Engineer: How does a nanobody grip a surface where greasy side chains sit among polar groups and exposed backbone? The target is a VRR-NUC domain-containing protein from Eubacteriales.

Target: MTAPATSHKESYYQAKILQWLKRTYPAAFIWKAAAGPYSQGGIPDICAIIDGHFYGFEVKRPEGGRLSKLQELTIQKINAAGGTAAVVSYPADCQRIIEGAIQ

Starting nanobody: QVQLVQSGGGLVQAGGSLRLSCAASVRLSNLSSMGWYRQAPGKQRELVADISLRGRTKYADSGKGRFTISRDNAKNTVYLQMNRLKPEDTAVYYCHARSLLRPGEDAWGQGTQVTVSS

Folding the sequences together gives this model.
Amino acid sequence: MTAPATSHKESYYQAKILQWLKRTYPAAFIWKAAAGPYSQGGIPDICAIIDGHFYGFEVKRPEGGRLSKLQELTIQKINAAGGTAAVVSYPADCQRIIEGAIQ
Amino acid sequence: QVQLVQSGGGLVQAGGSLRLSCAASVRLSNLSSMGWYRQAPGKQRELVADISLRGRTKYADSGKGRFTISRDNAKNTVYLQMNRLKPEDTAVYYCHARSLLRPGEDAWGQGTQVTVSS
């Protein structure tokens, strides 16, 4: 365990990641997925195009949050299609995914 | 749960070559990285080589120029080609992977002994 003593709601982690992405990649095209009549289910919470590559970040609290089956399948479809989708809690997780760093 | 099955390894004379293989139970596109670590007797496990999601490779200094990591996405397999082996390369080699779907859950192969005789 290395999580803070108090965990926050998922929206807190989403906000921190979104803020970090905008600051770190000012040329990126970043948006939050919204449900609608034409939207595909299970789309990751935060989507970004960075240097021509699609990223989808499914944000979960560090101690909670299981993927639904639909979320899991959607992440796998994105990855099979050549994008990069992952479960994240912190900006550092996103950084490792974007940079492709060794653990 | 990602499963990693290793093959290859064995005894080889100094100056020889070996290729290690590691097959993953999932598509490599769902892994943020795969790589190889090694552990010699009495020493800590250390990175040997890693290949990232985008195909960027990283090598420890001890094997740079002699070792090559590569992958075959169709076979869900990563390879470590080890050339010009030295006795100090003797160790148990472990395949390692990180999941994009289950953060913090690293997967490790069973380990493969590599022994380089002088």
């Amino acid at each position: 365990m290395t999580a803070p003593a108090t965990s926050h709601k998922e929206s807190y982690y989403q906000a921190k990641i979104l803020q970090w992405l905008k600051r770190t990649y000012p040329a990126a095209f970043i948006w939050k997925a919204a449900a609608g009549p034409y939207s595909q289910g299970g789309i990751p919470d935060i989507c970004a195009i960075i240097d021509g590559h699609f990223y989808g970040f499914e944000v979960k609290r560090p101690e909670g949050g299981r993927l639904s089956k639909l979320q899991e399948l959607t992440i796998q479809k994105i990855n099979a299609a050549g994008g990069t989708a992952a479960v994240v809690s912190y900006p550092a997780d996103c950084q490792r995914i974007i940079e492709g760093a060794i653990q | 749960q990602v499963q990693l099955v290793q093959s290859g390894g064995g005894l080889v004379q100094a100056g020889g070559s070996l290729r290690l293989s590691c097959a993953a139970s999932v598509r490599l596109s769902n892994l943020s990285s795969m790589g190889w670590y090694r552990q010699a007797p009495g020493k800590q496990r250390e990175l040997v080589a890693d290949i990232s999601l985008r195909g960027r490779t990283k090598y420890a200094d001890s094997g740079k120029g002699r070792f090559t990591i590569s992958r075959d996405n169709a076979k869900n397999t990563v390879y470590l080609q080890m050339n010009r082996l030295k006795p100090e390369d003797t160790a148990v080699y472990y395949c390692h992977a990180r999941s994009l779907l289950r953060p913090g859950e690293d997967a490790w192969g069973q380990g493969t002994q590599v022994t380089v005789s002088s």

Analyst: It has to cover the greasy parts without stranding polar groups that give up their water. All structures and binding effects here are computed, not measured. Numbering runs sequentially along each chain, not by an antibody scheme.

Engineer: In CDR1, S29 rests against target N79. Does S29Y improve the fit?

Analyst: Yes, predicted binding improves, making this the baseline. The ring reaches target A80 as well as N79, probably covering more of that helix. A like-charge encounter between binder R98 and target R96 also eases.

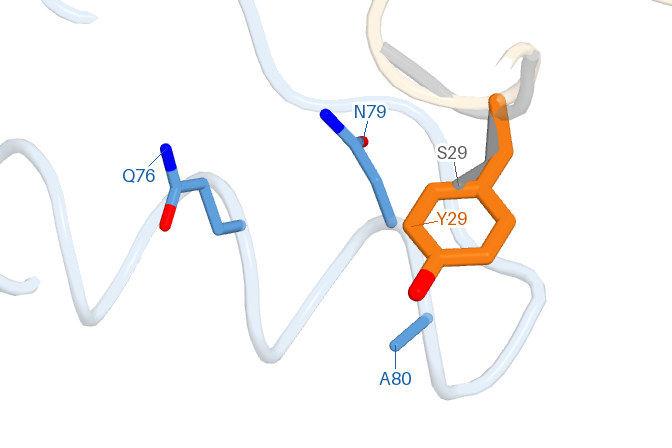
S29Y near target Q76, N79 and A80, with the old side chain gray, the new one orange and target residues blue. Dashes in these pictures mark polar contacts in a single prediction; the text counts only contacts that most of the models share.

Engineer: In CDR2, R54 touches target H53 and A101, hydrogen-bonding to the latter's backbone. What should R54Q do?

Analyst: It is expected to have little effect, so the baseline stays. Glutamine bonds to the target backbone at I97 and G100, while binder S52 loses its bond to G100, apparently an even trade.

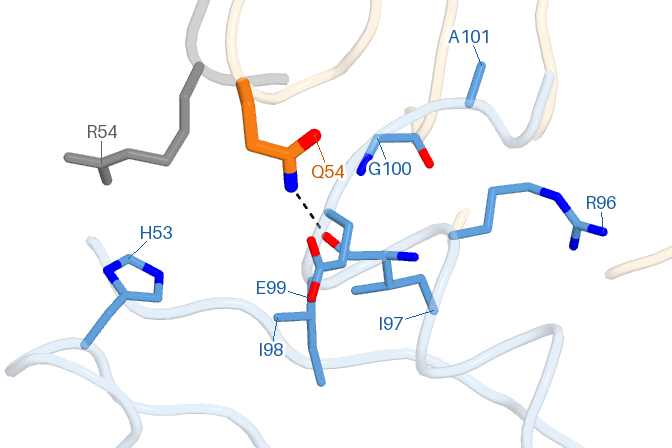
R54Q beside target H53 and I97 through A101.

Engineer: S52 lies against target G100, and L53 against target T84. With S52T, L53P and R54Q together, is the binder stronger or weaker?

Analyst: Predicted stronger, and all three enter the baseline. The pose shifts, with T52 and P53 only grazing the target. Q54 meets target H53 and bonds to Y55 and the I97 backbone, while binder D50 and K58 gain backbone bonds at target A101 and E99. That reseating may explain the gain, but no single substitution can claim it.

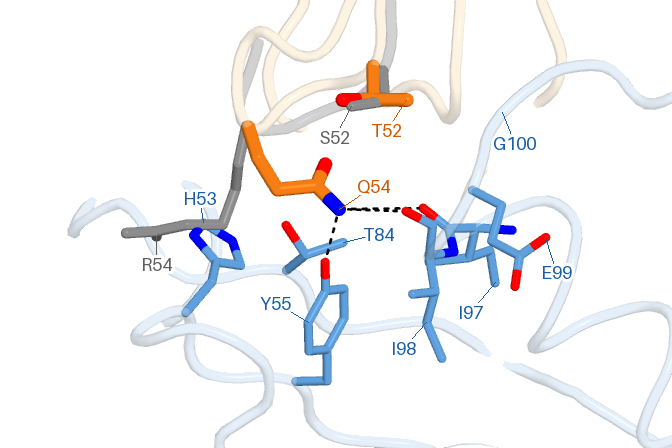
R54Q and S52T near target H53, Y55 and I97 through G100, with the old binder laid onto the new pose.

Engineer: In CDR3, L100 contacts target A86 and I97 and pairs backbone to backbone with V87. Your verdict on L100F: tighter, looser or the same?

Analyst: Much looser in the prediction, so leucine stays. The ring adds contacts with target N79, T84 and A85, but binder N30 loses its hydrogen bond to N79. The bulk may crowd that neighboring contact.

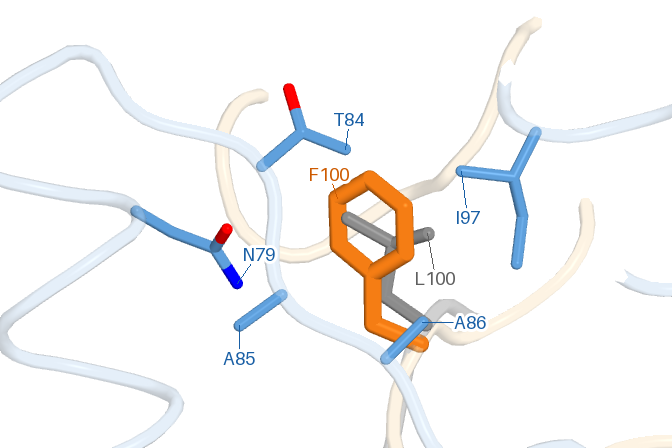
L100F among target N79, T84, A85, A86 and I97.

Engineer: D50 bonds to the target's A101 backbone, and binder L101 lies along target E72, I75 and Q76. Is binding lost with D50Y and L101P?

Analyst: Yes, predicted binding falls sharply, and both are dropped. No reliable pose emerges. Removing the carboxylate or constraining CDR3 with proline could each be responsible.

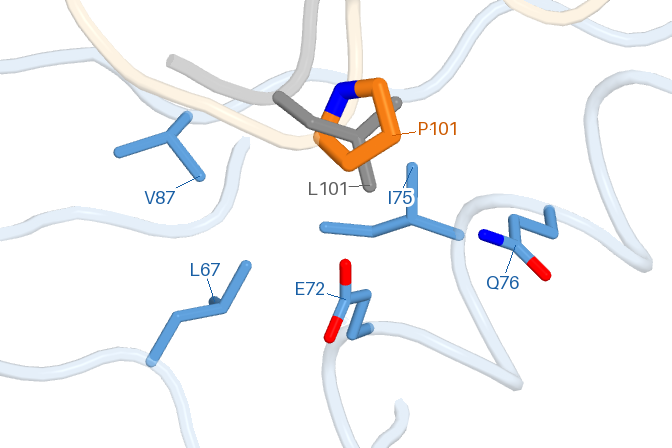
L101P near target L67, E72, I75, Q76 and V87.

Engineer: N30 bonds to target N79, S32 brushes target R96 and I97, and L100 sits on target A86 and I97. Would N30D, S32L and L100M disrupt binding?

Analyst: Yes, severe disruption is predicted, and the baseline stands. The placement is too uncertain to read contacts from, so the cause remains open.

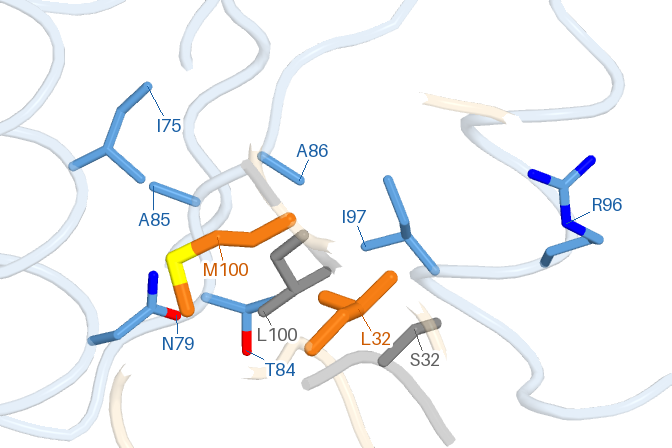
L100M and S32L near target N79, A86, R96 and I97.

Engineer: Y29 covers target N79 and A80, and K58 bonds to the target backbone at E99 and A101. Do Y29S and K58E improve complementarity?

Analyst: No, modelled binding is far worse, and neither is kept. Serine holds N79 but gives up A80, and glutamate merely rests on target I102. Unlike lysine, it cannot donate hydrogen bonds to backbone carbonyls, which may compound the loss of the ring.

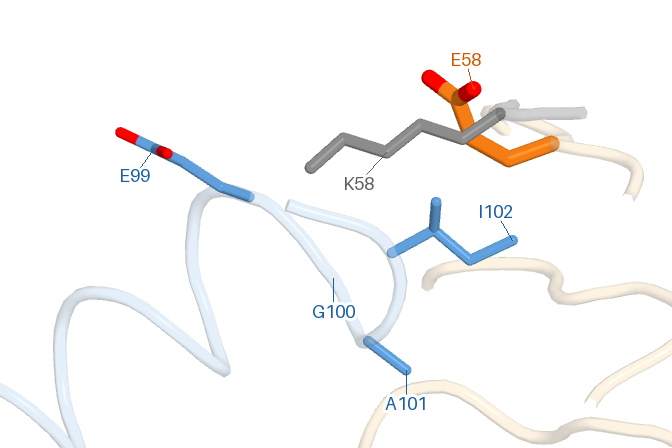
K58E beside target E99, G100, A101 and I102.

Engineer: R98 sits near target R96, L101 lines the target's E72 helix, and P103 touches target V87. What do you expect from R98D, L101S and P103L?

Analyst: They are expected to diminish binding greatly and are discarded. No dependable pose is found. Any benefit from reversing the charge may be swamped by losing leucine's packing or proline's rigidity.

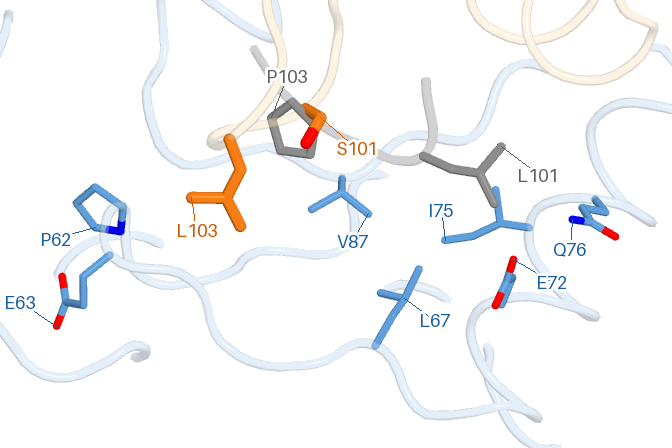
L101S and P103L near target E72, I75, Q76 and V87, with the variant laid onto the earlier pose.

Engineer: Y29 covers target N79 and A80, while Q54 engages target H53, Y55 and I97. Stronger or weaker with Y29L and Q54R?

Analyst: Predicted much weaker, so the baseline holds. Leucine misses A80, arginine keeps just H53, and binder K58 loses its bond to target A101. Arginine and glutamine were comparable earlier, which casts suspicion on losing tyrosine, though the pose has since shifted.

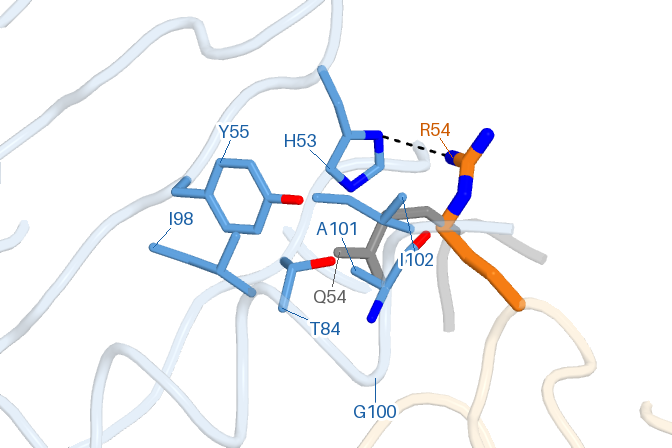
Q54R near target H53, Y55, T84 and I98.

Engineer: S33 skims target R96, G100 and A101, while D50 and K58 hold the nearby target backbone. What is the verdict on S33L, D50E and K58F?

Analyst: Far looser, by prediction, and none carries forward. E50 forms a salt bridge with target R96, L33 touches it too, and F58 meets target A101 and Q103. But the backbone bonds vanish, as does the hold of binder Y29 and N30 on target N79, probably outweighing the new charge pair.

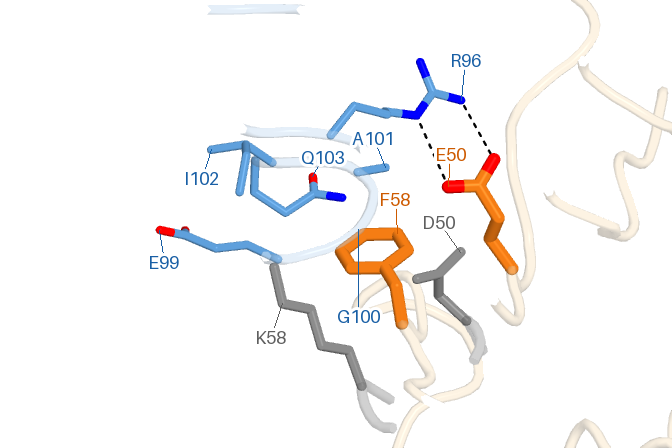
K58F and D50E near target R96 and E99 through Q103.

Engineer: Take that lightly touching S33 again, and L101 on target E72, I75 and Q76. Is binding lost with S33P and L101A?

Analyst: Yes, computed binding declines steeply, and both are rejected. Proline meets target R96, alanine scarcely reaches the helix, and binder K58 loses its bond to target E99. Uncovering the greasy patch at I75 is a plausible cost.

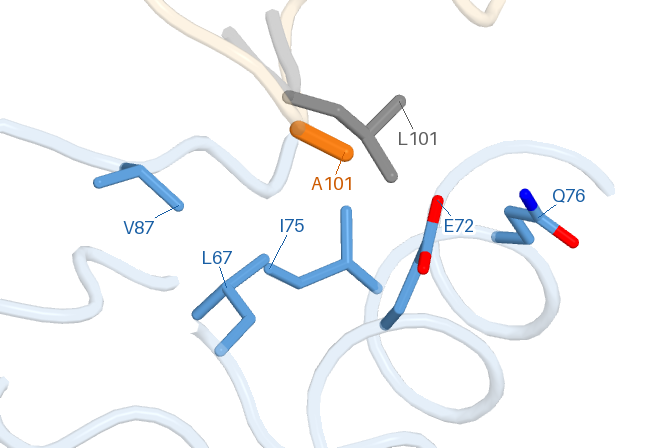
L101A facing target L67, E72, I75, Q76 and V87.

Engineer: N30 bonds to target N79, P53 grazes target T84, and Q54 bonds to target Y55 and I97. Would N30H, P53A and Q54M disrupt binding?

Analyst: Yes, badly, in the prediction, leaving the baseline unchanged. There is no trustworthy pose. Losing the hydrogen-bonding amides may matter, but their share cannot be separated.

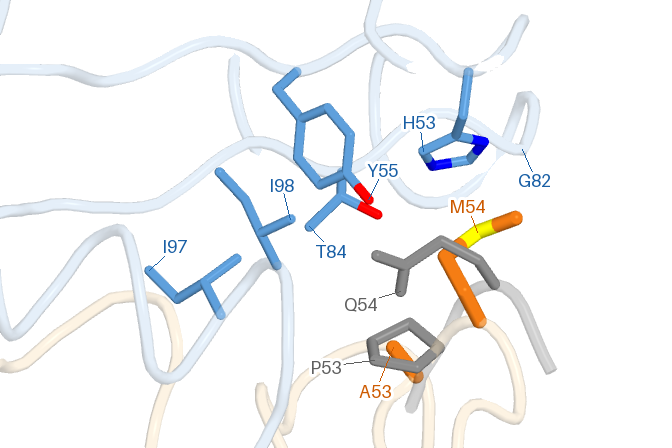
Q54M and P53A near target H53, Y55, T84 and I97.

Engineer: Y29 lies on target N79 and A80, and L100 on target A86 and I97. Do Y29S and L100P improve the fit?

Analyst: No, predicted binding worsens greatly, so neither stays. Proline keeps a backbone bond with target V87 but leaves I97, serine leaves A80, and binder N30 releases N79. The looser hold on that helix may be the trouble.

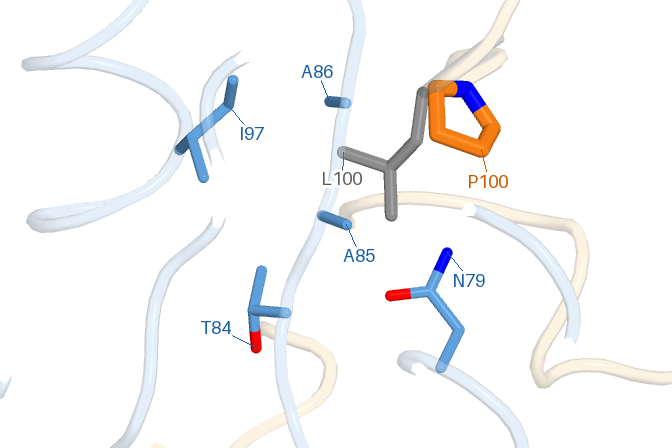
L100P near target N79, T84, A86 and I97.

Engineer: D50 touches target A101 and bonds to its backbone. What is expected of D50T alone?

Analyst: It is expected to diminish binding, and aspartate stays. Threonine hardly reaches A101, and binder K58 loses its bond there too. The carboxylate probably both accepts a backbone hydrogen bond and helps position the lysine.

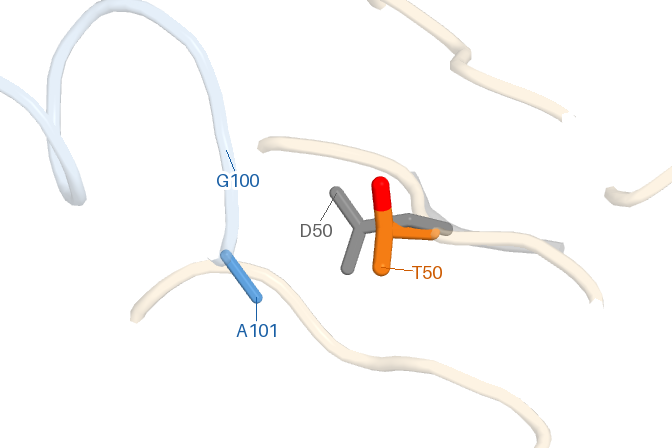
D50T beside target G100 and A101.

Engineer: P53 grazes target T84, K58 bonds to target E99 and A101, and L100 contacts target A86 and I97. Stronger or weaker with P53V, K58N and L100P?

Analyst: Predicted far weaker, and all are set aside. Valine still only grazes T84, asparagine keeps just the E99 bond, and proline leaves I97. Binder N30 again releases target N79 and L101 leaves target Q76, suggesting that proline distorts the fit.

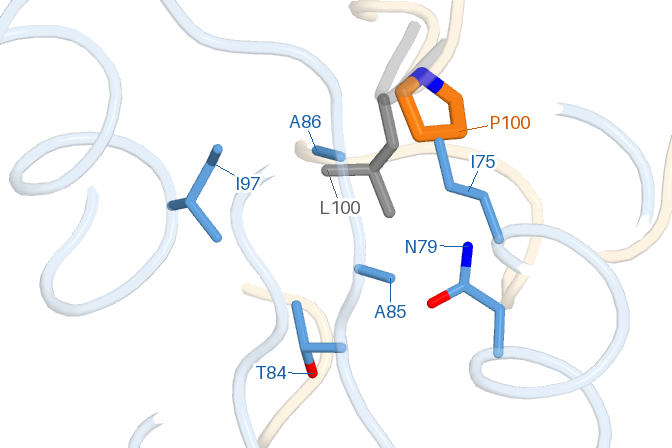
L100P near target I75, N79, A86 and I97.

Engineer: R56 forms a salt bridge with target D51. Is R56I tighter, looser or the same?

Analyst: About the same in the prediction, so arginine remains. Isoleucine just brushes target I98 and E99. The bridge seems to contribute little, perhaps because water competes for both charges.

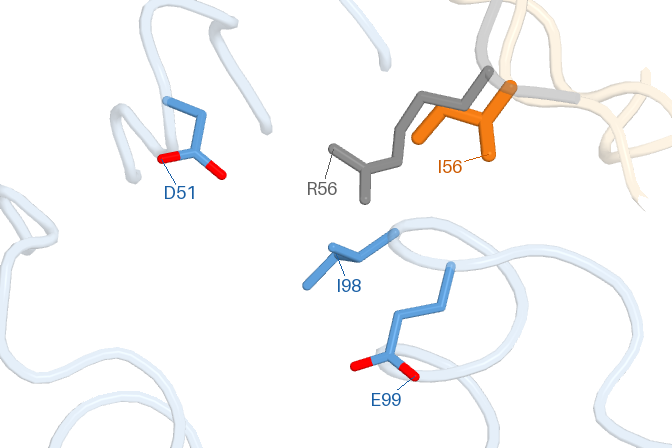
R56I near target D51, I98 and E99.

Engineer: Q54 engages target H53, Y55 and I97, and L100 contacts target A86, I97 and V87. Is binding lost with Q54R and L100G?

Analyst: No, predicted binding increases, and both join the baseline. Arginine bonds to the target backbone at I50 and D51, and glycine keeps the V87 pairing. Binder Y29 gains a backbone bond to target N79, while S32 and framework L47 settle on target I97 and I102. Some contacts go, including binder K58's bond to target A101. Glycine may let the loops seat differently, but neither substitution is isolated here.

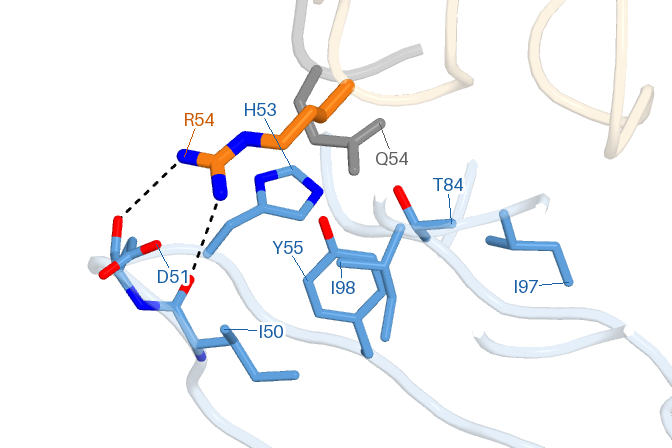
Q54R near target I50, D51, H53 and Y55.

Engineer: Y29 covers target N79 and A80, D50 now bonds to the target backbone at A101 and I102, and P103 touches target V87. Would Y29L, D50Y and P103M disrupt binding?

Analyst: Yes, heavy disruption is predicted, so none is adopted. Methionine adds target K60 and V88, and Y50 bonds to the target's R96 backbone. However, A80 is uncovered, aspartate's bonds are gone, and binder R54 releases target I50. Those losses likely dominate.

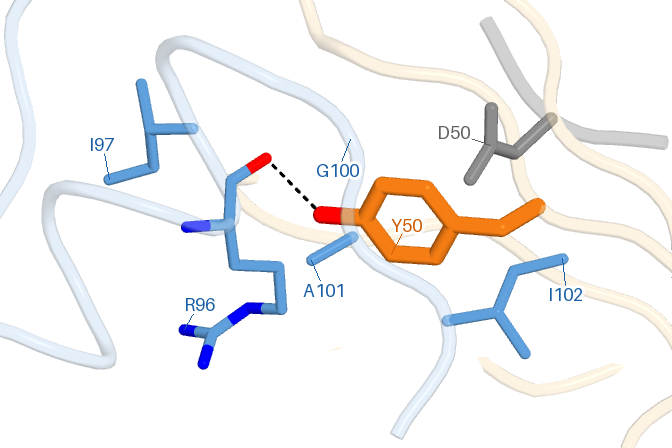
D50Y near target R96, I97, G100, A101 and I102.

Engineer: Which design comes out best overall?

Analyst: The one carrying S29Y, S52T, L53P and L100G, with R54 restored. It is predicted to bind far better than the start, with a confidently modelled interface.

Its sequence: QVQLVQSGGGLVQAGGSLRLSCAASVRLYNLSSMGWYRQAPGKQRELVADITPRGRTKYADSGKGRFTISRDNAKNTVYLQMNRLKPEDTAVYYCHARSGLRPGEDAWGQGTQVTVSS

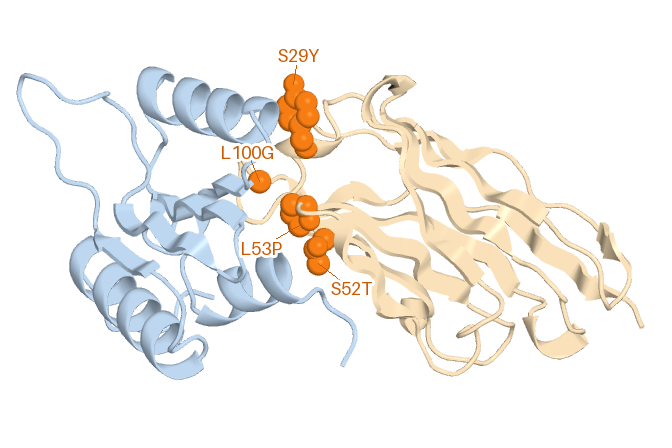
The final complex, with the target pale blue, the binder pale orange and side chains that differ from the start as orange spheres.

Engineer: So what does this target want from a binder?

Analyst: The predictions favor tyrosine at binder position 29 over target N79 and A80, with N30 hydrogen-bonding beside it. They favor aspartate at 50 and lysine at 58 to hold the backbone of the target's tail, E99 to I102. With T52 and P53 in place, position 54 suits a long hydrogen-bond donor: glutamine alongside L100, or arginine alongside glycine.

In CDR3, they favor backbone pairing from position 100 to target V87, leucine at 101 over target I75 and Q76, and proline at 103, though those last two were only changed alongside other substitutions.

They disfavor phenylalanine at 100, threonine at 50, and combinations that put proline at 100, shrink L101 or break N30's bond. Extra contacts or a new salt bridge do not appear to repay the loss of those anchors.